Interviewer: What stands out on this target is a tryptophan right beside the two active-site cysteines. The target is thioredoxin from Cystobacterineae, and the binder is an antibody Fv.
Target sequence: MAGDVIELGDAEFQREVLESNEPVLVDFTATWCPPCRVLAPVIDSLAAEYKGRMKMAKLNVDDHPRTPEQYGIRAMPTLLFFKGGKVVKQVVGAVPRAKLEEAVRQVL
Starting binder: VH: QVQLVESGGGVVQPGRSLRLSCAASGFSISDGYMHWVRQAPGKGLEWVAVMWGSKGKTDYVDSVKGRFTISRDNSKNTLYLQMNRLRAEDTAVYYCARIPLFYYYFPGGGGGEPKAVWGQGTTVTVSS VL: DIQMTQSPSSLSASVGDRVTITCRASQGISDSLGWYQQKPGKAPKRLIYAADKLDSGVPSRFSGSGSGTEFTLTISSVQPEDFVTYYCLQTKSSRGTFGGGTKVEIK

Predicted starting complex, target first:
Amino acid sequence: MAGDVIELGDAEFQREVLESNEPVLVDFTATWCPPCRVLAPVIDSLAAEYKGRMKMAKLNVDDHPRTPEQYGIRAMPTLLFFKGGKVVKQVVGAVPRAKLEEAVRQVL
Amino acid sequence: QVQLVESGGGVVQPGRSLRLSCAASGFSISDGYMHWVRQAPGKGLEWVAVMWGSKGKTDYVDSVKGRFTISRDNSKNTLYLQMNRLRAEDTAVYYCARIPLFYYYFPGGGGGEPKAVWGQGTTVTVSS
Amino acid sequence: DIQMTQSPSSLSASVGDRVTITCRASQGISDSLGWYQQKPGKAPKRLIYAADKLDSGVPSRFSGSGSGTEFTLTISSVQPEDFVTYYCLQTKSSRGTFGGGTKVEIK
């Protein structure tokens, strides 16, 4: 399950997210962030369930600060949904699985 | 429980070197942003250097570039500042600090961020 | 680098007064600003983060406002322990910069 979520850095973002043929959910996260830890297993589960329909990825904002700066990310966790290289939806905070899955389906 | 303790300050002649240490407990220094900040006698706070991320990226205020080196030993959970070619204007209390750039948020309130943590400081005096 | 202009450099107030301190950034920093209090001989203590969010354990008489380039720290009713020095710090990027400080003195 953890293997279904792609770990991104600033260097991989263009190829893995902006140039992706499928929609991409990016979880902007940090290790010191308690709500990020609450959200992580939900993302792992959804990555397995939606494999082949939505790519799910995470980016550590401390290790890779350029991308979060570019998208104005200041609050953790922030989830950005990309489709066709553009942000189409944003979810801020550790929302319940049902709310997150609803957002996933709206982007598909 | 979260604590930073600086050491290694002292009185030295211009042109000499000192190495400051900052021992951390209650969190890992490799997570997030660790800073050195200094304060000359009777003056304001001046940011000096930062180290962040798993790869230990660094940055420095221009006045110390090439003379000061920030580093860390993750096995000892300790941050260092190597200060070479010290000048009289480097005289200050030196603080080690964790200053987060980001905060976290729970929907429906209850947001926050990691606490900013400062040590008590260590004094460096550069005089002949 | 982003310059932070803090004003005033000092002010006088009586207990119970409303005190306002401002910081101006040389370029936009969104809400990436903190306010710090420093008592003599002590390390700074953070009061406000993200421009307007009160740190835990900080009295509610302290508040912050602003975004972009203009920021304000307000003490709604100054108490005896508040006659100390205050600093803003921008953290838009890894290269933080402090304002010059404001000493709040008893009248």
């Amino acid at each position: 399950m953890a293997g279904d979520v792609i770990e991104l850095g600033d260097a991989e973002f263009q190829r893995e997210v902006l140039e992706s043929n499928e929609p991409v959910l990016v979880d902007f996260t940090a290790t010191w962030c308690p709500p990020c830890r609450v959200l992580a297993p939900v993302i792992d589960s959804l990555a397995a369930e939606y494999k082949g329909r939505m790519k799910m990825a995470k980016l550590n904002v401390d290790d890779h600060p350029r991308t979060p700066e570019q998208y104005g990310i200041r609050a953790m966790p922030t989830l950005l949904f990309f489709k066709g290289g553009k942000v189409v939806k944003q979810v801020v905070g550790a929302v319940p699985r049902a709310k997150l899955e609803e957002a996933v389906r709206q982007v598909l | 429980q979260v604590q930073l303790v600086e050491s290694g300050g002292g009185v030295v002649q211009p042109g000499r070197s000192l190495r400051l240490s900052c021992a951390a407990s209650g969190f890992s220094i490799s997570d997030g942003y660790m800073h050195w900040v200094r304060q000359a006698p009777g003056k304001g706070l001046e940011w000096v250097a930062v180290m962040w991320g798993s790869k230990g990226k660094t940055d420095y205020v221009d006045s110390v570039k090439g003379r000061f080196t920030i580093s860390r030993d993750n096995s000892k959970n300790t941050l260092y500042l190597q200060m070479n070619r010290l000048r009289a204007e480097d005289t200050a209390v030196y603080y080690c600090a964790r200053i987060p750039l980001f905060y976290y948020y729970f929907p429906g309130g209850g947001g926050g961020e990691p606490k900013a943590v400062w040590g008590q400081g260590t004094t460096v005096t550069v005089s002949s | 680098d982003i310059q932070m202009t803090q004003s005033p450099s000092s002010l006088s107030a009586s207990v119970g007064d409303r005190v306002t301190i401002t910081c101006r950034a040389s370029q936009g920093i969104s809400d990436s600003l903190g306010w710090y209090q420093q008592k003599p001989g002590k390390a700074p203590k953070r009061l406000i983060y993200a421009a307007d969010k009160l740190d835990s354990g900080v009295p509610s008489r302290f508040s912050g406002s602003g975004s972009g380039t203009e920021f304000t720290l307000t003490i709604s009713s100054v108490q005896p322990e508040d006659f100390v020095t205050y600093y803003c710090l921008q953290t838009k990027s890894s290269r933080g910069t402090f304002g010059g400080g404001t000493k709040v003195e008893i009248k």
How should the structures and outcomes be read?

Designer: As computed inferences, not observations: nothing here is measured, and whether any design really binds is unknown. Thioredoxin uses those cysteines to reduce disulfides in other proteins, and the tryptophan is W32. Numbering runs sequentially along each chain. For the starting binder, the modelling settles on no reliable placement against the target.

Interviewer: Take heavy-chain S54Y + L101V, one substitution in CDR-H2 and one in CDR-H3. Does this design hold onto the target as well as the start?

Designer: No, it is predicted to hold on less well, so the start remains the running best. Neither model gives a dependable placement, so no contacts explain the drop. Tyrosine is much bulkier than serine, and valine a little smaller than leucine, but which one hurts stays open.

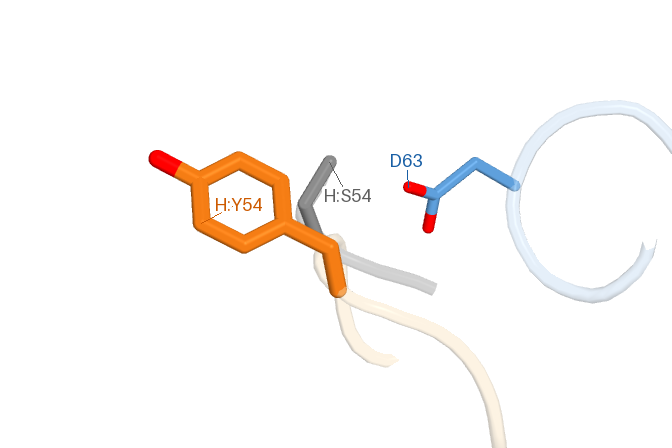
Heavy-chain S54Y near target D63, with the old side chain gray, the new one orange and the target blue. The close-ups each come from a single predicted structure, whose polar contacts are dashed; some don't hold up in repeat predictions, and the text doesn't count them.

Interviewer: Hypothetically, would heavy-chain F102Y, in CDR-H3, make the binder worse at binding or better?

Designer: Better, by prediction, and it becomes the running best. A placement now emerges, with Y102 lying against the target's W32, V61, I73, R74 and M76. An aromatic ring suits that largely hydrophobic patch, but phenylalanine has one too, so the contacts don't show what the added hydroxyl contributes.

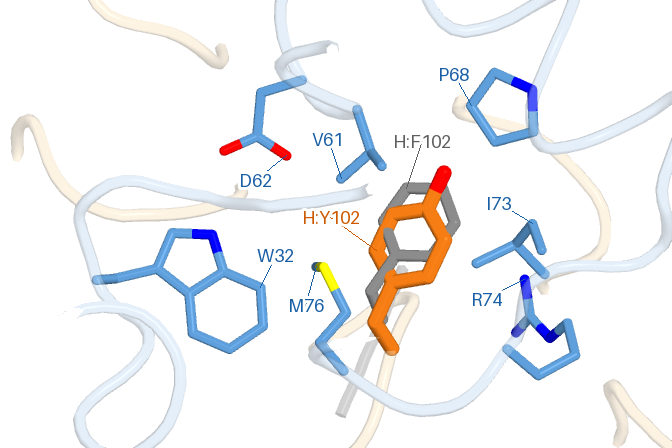
Heavy-chain F102Y among target residues W32, V61, D62, P68, I73, R74 and M76.

Interviewer: If heavy-chain D31N were made, in CDR-H1, would you call the result a stronger or weaker binder?

Designer: Neither; the prediction is comparable, and the running best stays. D31 only grazes the target's T31 and W32, while N31 rests more firmly on W32. Losing the negative charge apparently matters little here.

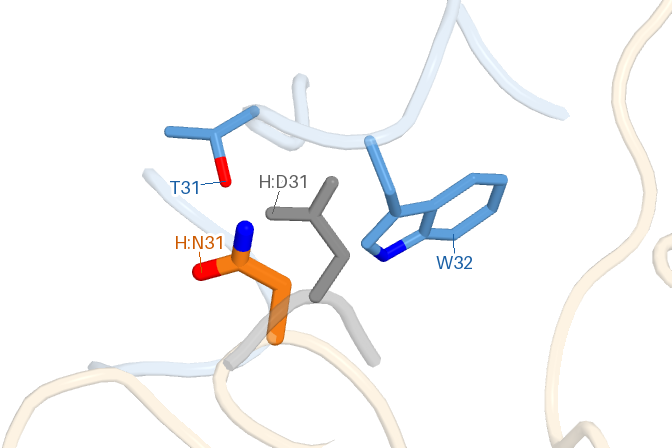
Heavy-chain D31N beside target T31 and W32.

Interviewer: Is binding lost with heavy-chain D31A + L101W?

Designer: No, it's predicted to be preserved, with no gain, so the running best is unchanged. A31 also settles on W32. In CDR-H3, L101 hydrogen-bonds to the target's R74 through its backbone, whereas W101 makes only slight contact there. The two changes may offset each other, but this design can't separate them.

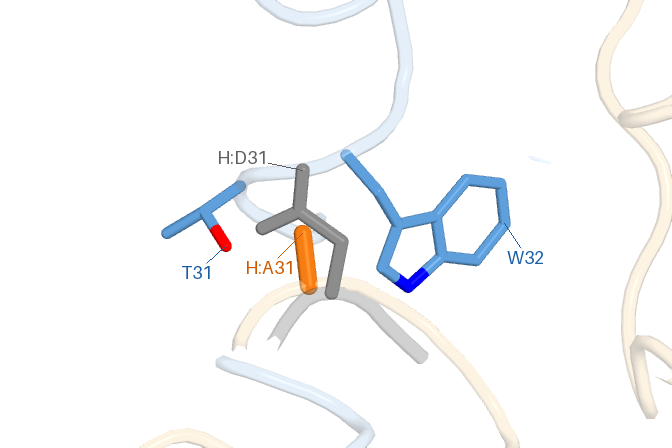
Heavy-chain D31A beside target T31 and W32.

Interviewer: Next, heavy-chain Y105K + F106L, neighbours in CDR-H3. Does that design hold on as well as before?

Designer: Yes, just as well, by prediction, and the running best stays. K105 keeps both the backbone pairing with the target's M76 and the contact with V92. F106 covers P34 and P35; the smaller L106 reaches only P35. That lost contact seems to cost little in this combination.

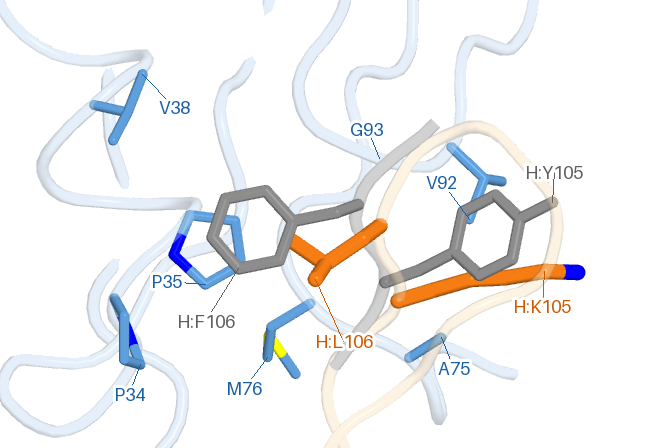
Heavy-chain Y105K and F106L near target P34, P35, V38, A75, M76, V92 and G93.

Interviewer: Would heavy-chain S54D + Y103S make the binder worse or better?

Designer: Neither, according to the prediction, so the running best stays. S54 grazes the target's D63, and D54 grazes T31 instead. Y103 lies on R74 and A75; S103 gives up that cover but keeps the backbone pairing with R74 and M76. Elsewhere, heavy-chain K55 gains a salt bridge with D63, and light-chain K92 a hydrogen bond to E69's backbone. These gains may compensate for the lost tyrosine.

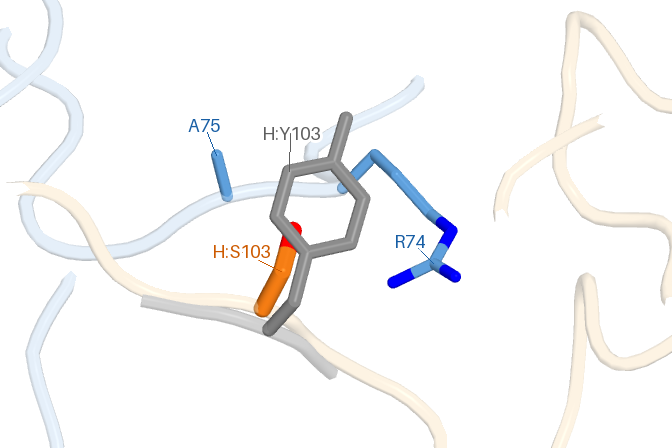
Heavy-chain Y103S beside target R74 and A75.

Interviewer: If heavy-chain Y103R + F106Y were made, is the result a stronger or weaker binder?

Designer: Neither; it is predicted to be comparable, and the running best stays. The whole placement shifts. R103 still touches R74 but loses the backbone pairing, while Y106 spreads over C33, P34, P35 and M76 and hydrogen-bonds to W32's backbone. Y104 picks up V61, I73 and R74 as Y102 lets go of W32, V61 and R74. One set of contacts seems to be traded for another.

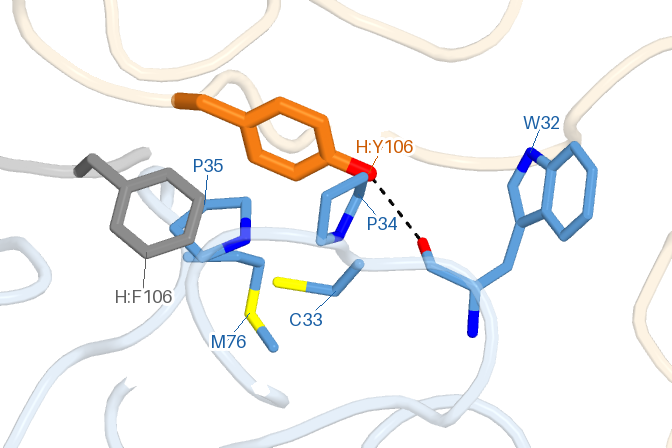
Heavy-chain F106Y near target W32, C33, P34, P35 and M76, with the old binder laid onto the new pose.

Interviewer: Is binding lost with heavy-chain Y103L + Y104F?

Designer: Yes, binding is predicted to decline, and the running best stays. Before, Y103 pairs with R74 and M76 through its backbone and covers R74 and A75, while Y104 lies on W32, P34, P35 and M76. The variant has no dependable placement, so its contacts can't be read. Both substitutions remove a tyrosine hydroxyl, but neither can be blamed alone.

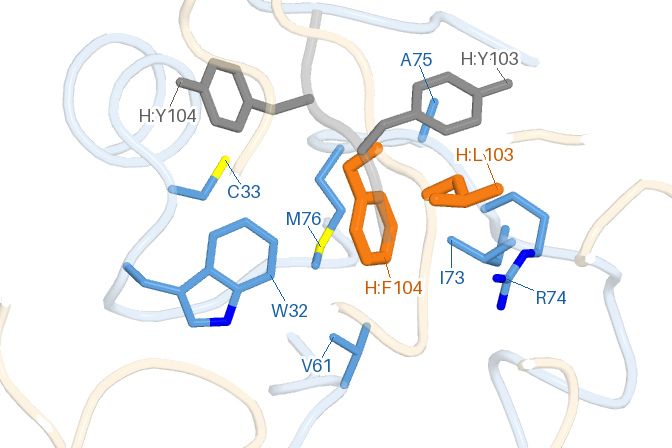
Heavy-chain Y103L and Y104F near target W32, C33, V61, I73, R74, A75 and M76, with the variant laid onto the earlier pose.

Interviewer: Does the heavy-chain D31E variant hold on as well as before?

Designer: Yes, just as well, by prediction, though no better, so the running best stays. E31 keeps the negative charge on a longer side chain and rests on W32, where D31 only grazes it. With asparagine and alanine also neutral here, this position looks tolerant.

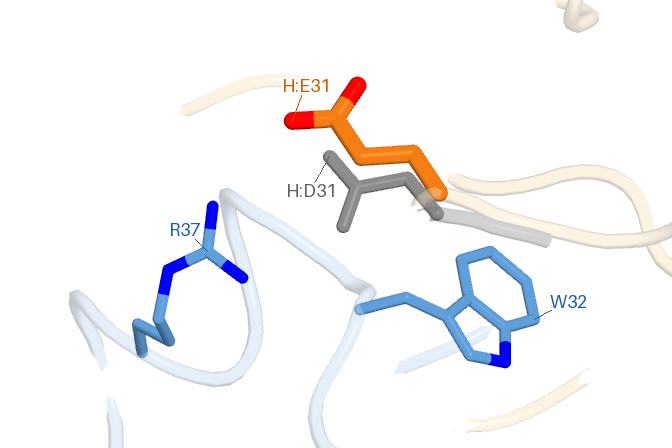
Heavy-chain D31E near target W32 and R37, with the old binder laid onto the new pose.

Interviewer: Would heavy-chain Y104D, on its own, make the binder worse or better?

Designer: Worse, the prediction says, and the running best stays. Y104 covers W32, P34, P35 and M76, and with aspartate the model loses its settled placement. A small, charged side chain is probably a poor replacement for a large aromatic one against this mostly hydrophobic surface.

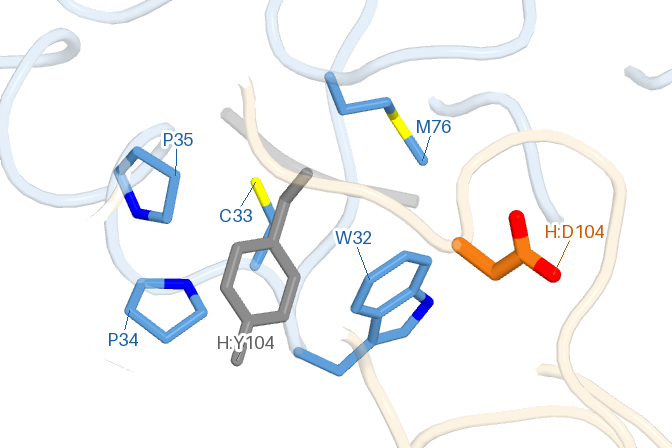
Heavy-chain Y104D near target W32, C33, P34, P35 and M76, with the variant laid onto the earlier pose.

Interviewer: With heavy-chain P107A + light-chain S93L, in CDR-H3 and CDR-L3, is the binder stronger or weaker?

Designer: Neither; the two are predicted to be comparable, and the running best stays. P107 sits against the target's A94; A107 pairs with A94 through its backbone and touches V95. L93 reaches E69, where S93 has no lasting contact. Leucine offers that acidic residue no charge or hydrogen bond, which may be why the extra contact brings no gain.

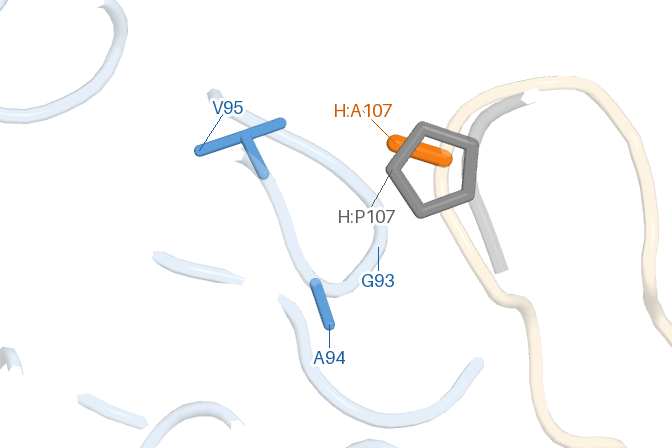
Heavy-chain P107A beside target G93, A94 and V95.

Interviewer: Is binding lost with heavy-chain Y104G + P107L?

Designer: Yes, a decline is predicted, and the running best stays. The variant again lacks a reliable placement. Glycine has no side chain to cover W32 and the prolines as Y104 does, which probably hurts, though P107L could contribute.

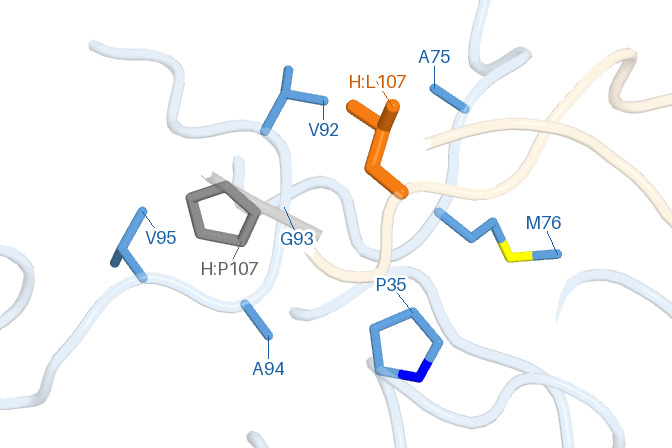
Heavy-chain P107L near target P35, A75, M76, V92, G93, A94 and V95, with the variant laid onto the earlier pose.

Interviewer: Does heavy-chain Y33K + L101F, in CDR-H1 and CDR-H3, hold on as well as before?

Designer: Yes, just as well, by prediction, and the running best stays. Y33 hydrogen-bonds to the target's D62, while K33 barely reaches it. F101 also loses L101's backbone hydrogen bond to R74. The weaker contacts don't explain why the outcome is level.

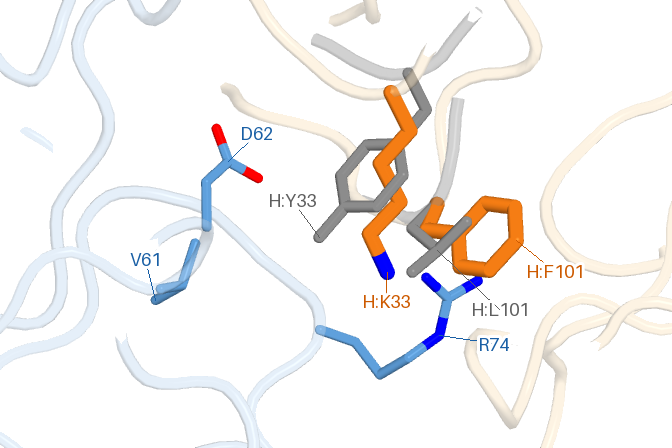
Heavy-chain Y33K and L101F near target V61, D62 and R74.

Interviewer: Would heavy-chain S54A + Y105I make the binder worse or better?

Designer: Better, by a large predicted margin, and it becomes the running best. A54 gives up only S54's faint touch on D63. I105 keeps the backbone pairing with M76 and swaps V92 for A75 and G93. A compact, greasy side chain plausibly suits those small neighbours, but the pair arrives together, so the credit stays shared.

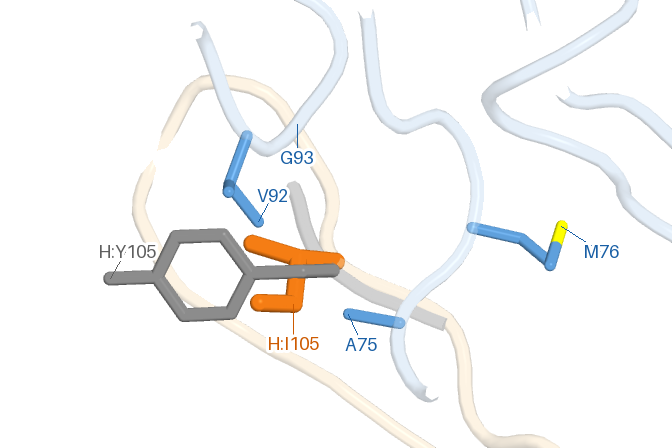
Heavy-chain Y105I near target A75, M76, V92 and G93.

Interviewer: If heavy-chain Y33I were made alone, would the binder be stronger or weaker?

Designer: Weaker, and by a large predicted margin, so the running best stays. Y33 hydrogen-bonds to D62 and lies against it; I33 has no lasting contact. Y102 also loses W32, although D31 now rests there. Isoleucine has no polar group to offer the aspartate, a likely reason for the drop.

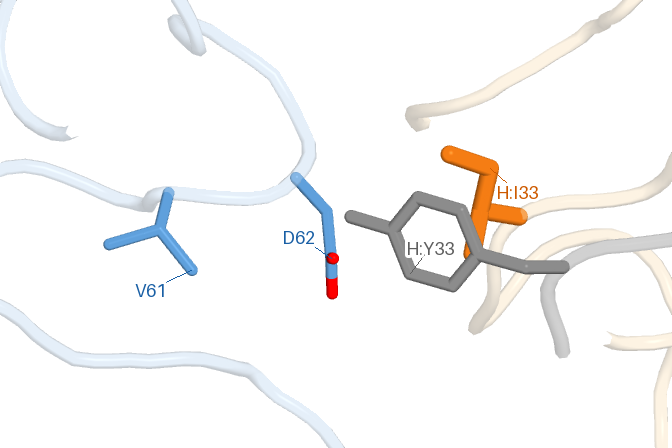
Heavy-chain Y33I beside target V61 and D62.

Interviewer: Is binding lost with heavy-chain Y33R + light-chain S93R?

Designer: Yes, it is predicted to decline, and the running best stays. R93 forms a salt bridge with E69, where S93 merely touches it, but R33 only brushes D62. The new charge pairing apparently doesn't make up for whatever is lost, though the design can't isolate either arginine.

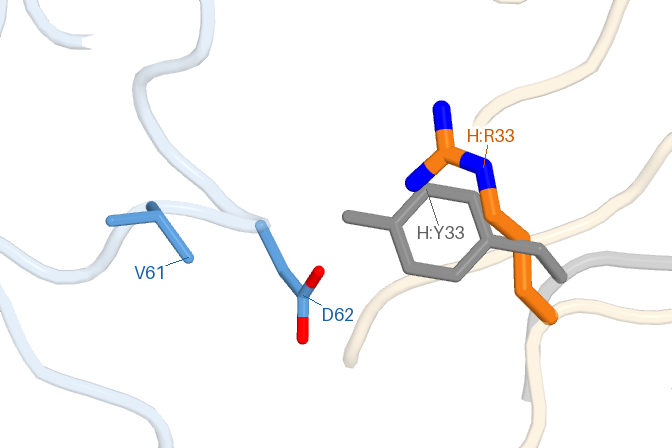
Heavy-chain Y33R beside target V61 and D62.

Interviewer: And heavy-chain F106L + light-chain S30Y, in CDR-H3 and CDR-L1: does it hold on as well as before?

Designer: Yes, and far better, by prediction, so it becomes the running best. L106 loses F106's contact with P34 and P35, and I105 and P107 let go of M76, G93 and A94. Y104, however, adds C33. S30 hydrogen-bonds to R74; Y30 instead bonds to Q70's backbone and covers Q70, Y71 and G72. The larger aromatic side chain probably helps by covering more surface, but F106L comes with it, so the credit isn't settled.

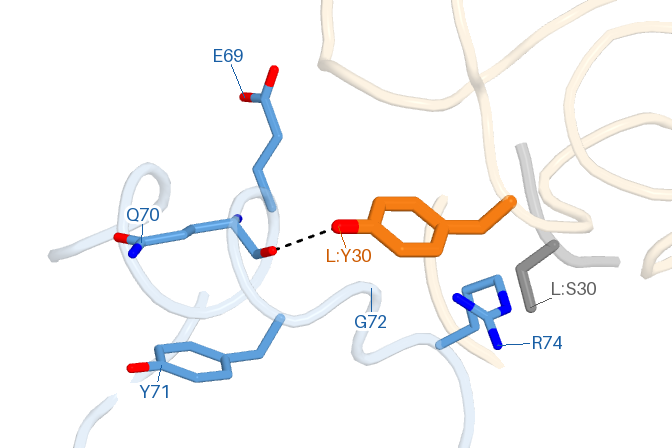
Light-chain S30Y near target E69, Q70, Y71, G72 and R74.

Interviewer: Which design ends up best overall?

Designer: That last one, predicted to be far better than the start. It carries heavy-chain F102Y, S54A, Y105I and F106L, plus light-chain S30Y.
Final binder: VH: QVQLVESGGGVVQPGRSLRLSCAASGFSISDGYMHWVRQAPGKGLEWVAVMWGAKGKTDYVDSVKGRFTISRDNSKNTLYLQMNRLRAEDTAVYYCARIPLYYYILPGGGGGEPKAVWGQGTTVTVSS VL: DIQMTQSPSSLSASVGDRVTITCRASQGIYDSLGWYQQKPGKAPKRLIYAADKLDSGVPSRFSGSGSGTEFTLTISSVQPEDFVTYYCLQTKSSRGTFGGGTKVEIK

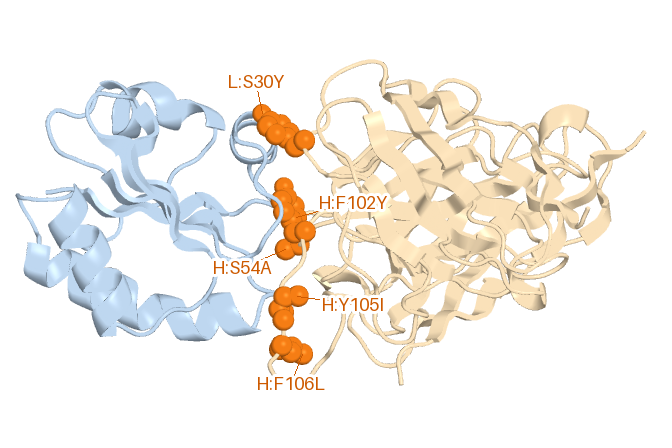
The whole final complex, with the target pale blue, the binder pale orange and the side chains that differ from the start as orange spheres.

Interviewer: So what does this target want from a binder?

Designer: The predictions favor a run of tyrosines in CDR-H3. Heavy-chain Y102 and Y104 cover W32 and its hydrophobic surroundings, and Y103 pairs with R74 and M76 through its backbone. At 104, aspartate alone is predicted to hurt; glycine and phenylalanine also appear in weaker designs, but alongside other changes. Position 103 tolerates serine or arginine in mixed designs.

Around D62 and D63, side chains that can hydrogen-bond look useful: Y33, W52 and K57 all do so. Isoleucine at 33 is best avoided; arginine is doubtful, and lysine is level only in an earlier, paired design. W52 and K57 are never varied, so their value is read from contacts alone.

On the light chain, a large aromatic at 30 looks promising over Q70, Y71 and G72, and K92 sits near acidic E69. Heavy-chain 31 accepts several side chains. Alanine at 54, isoleucine at 105 and leucine at 106 belong to the best design, but their separate effects remain unresolved.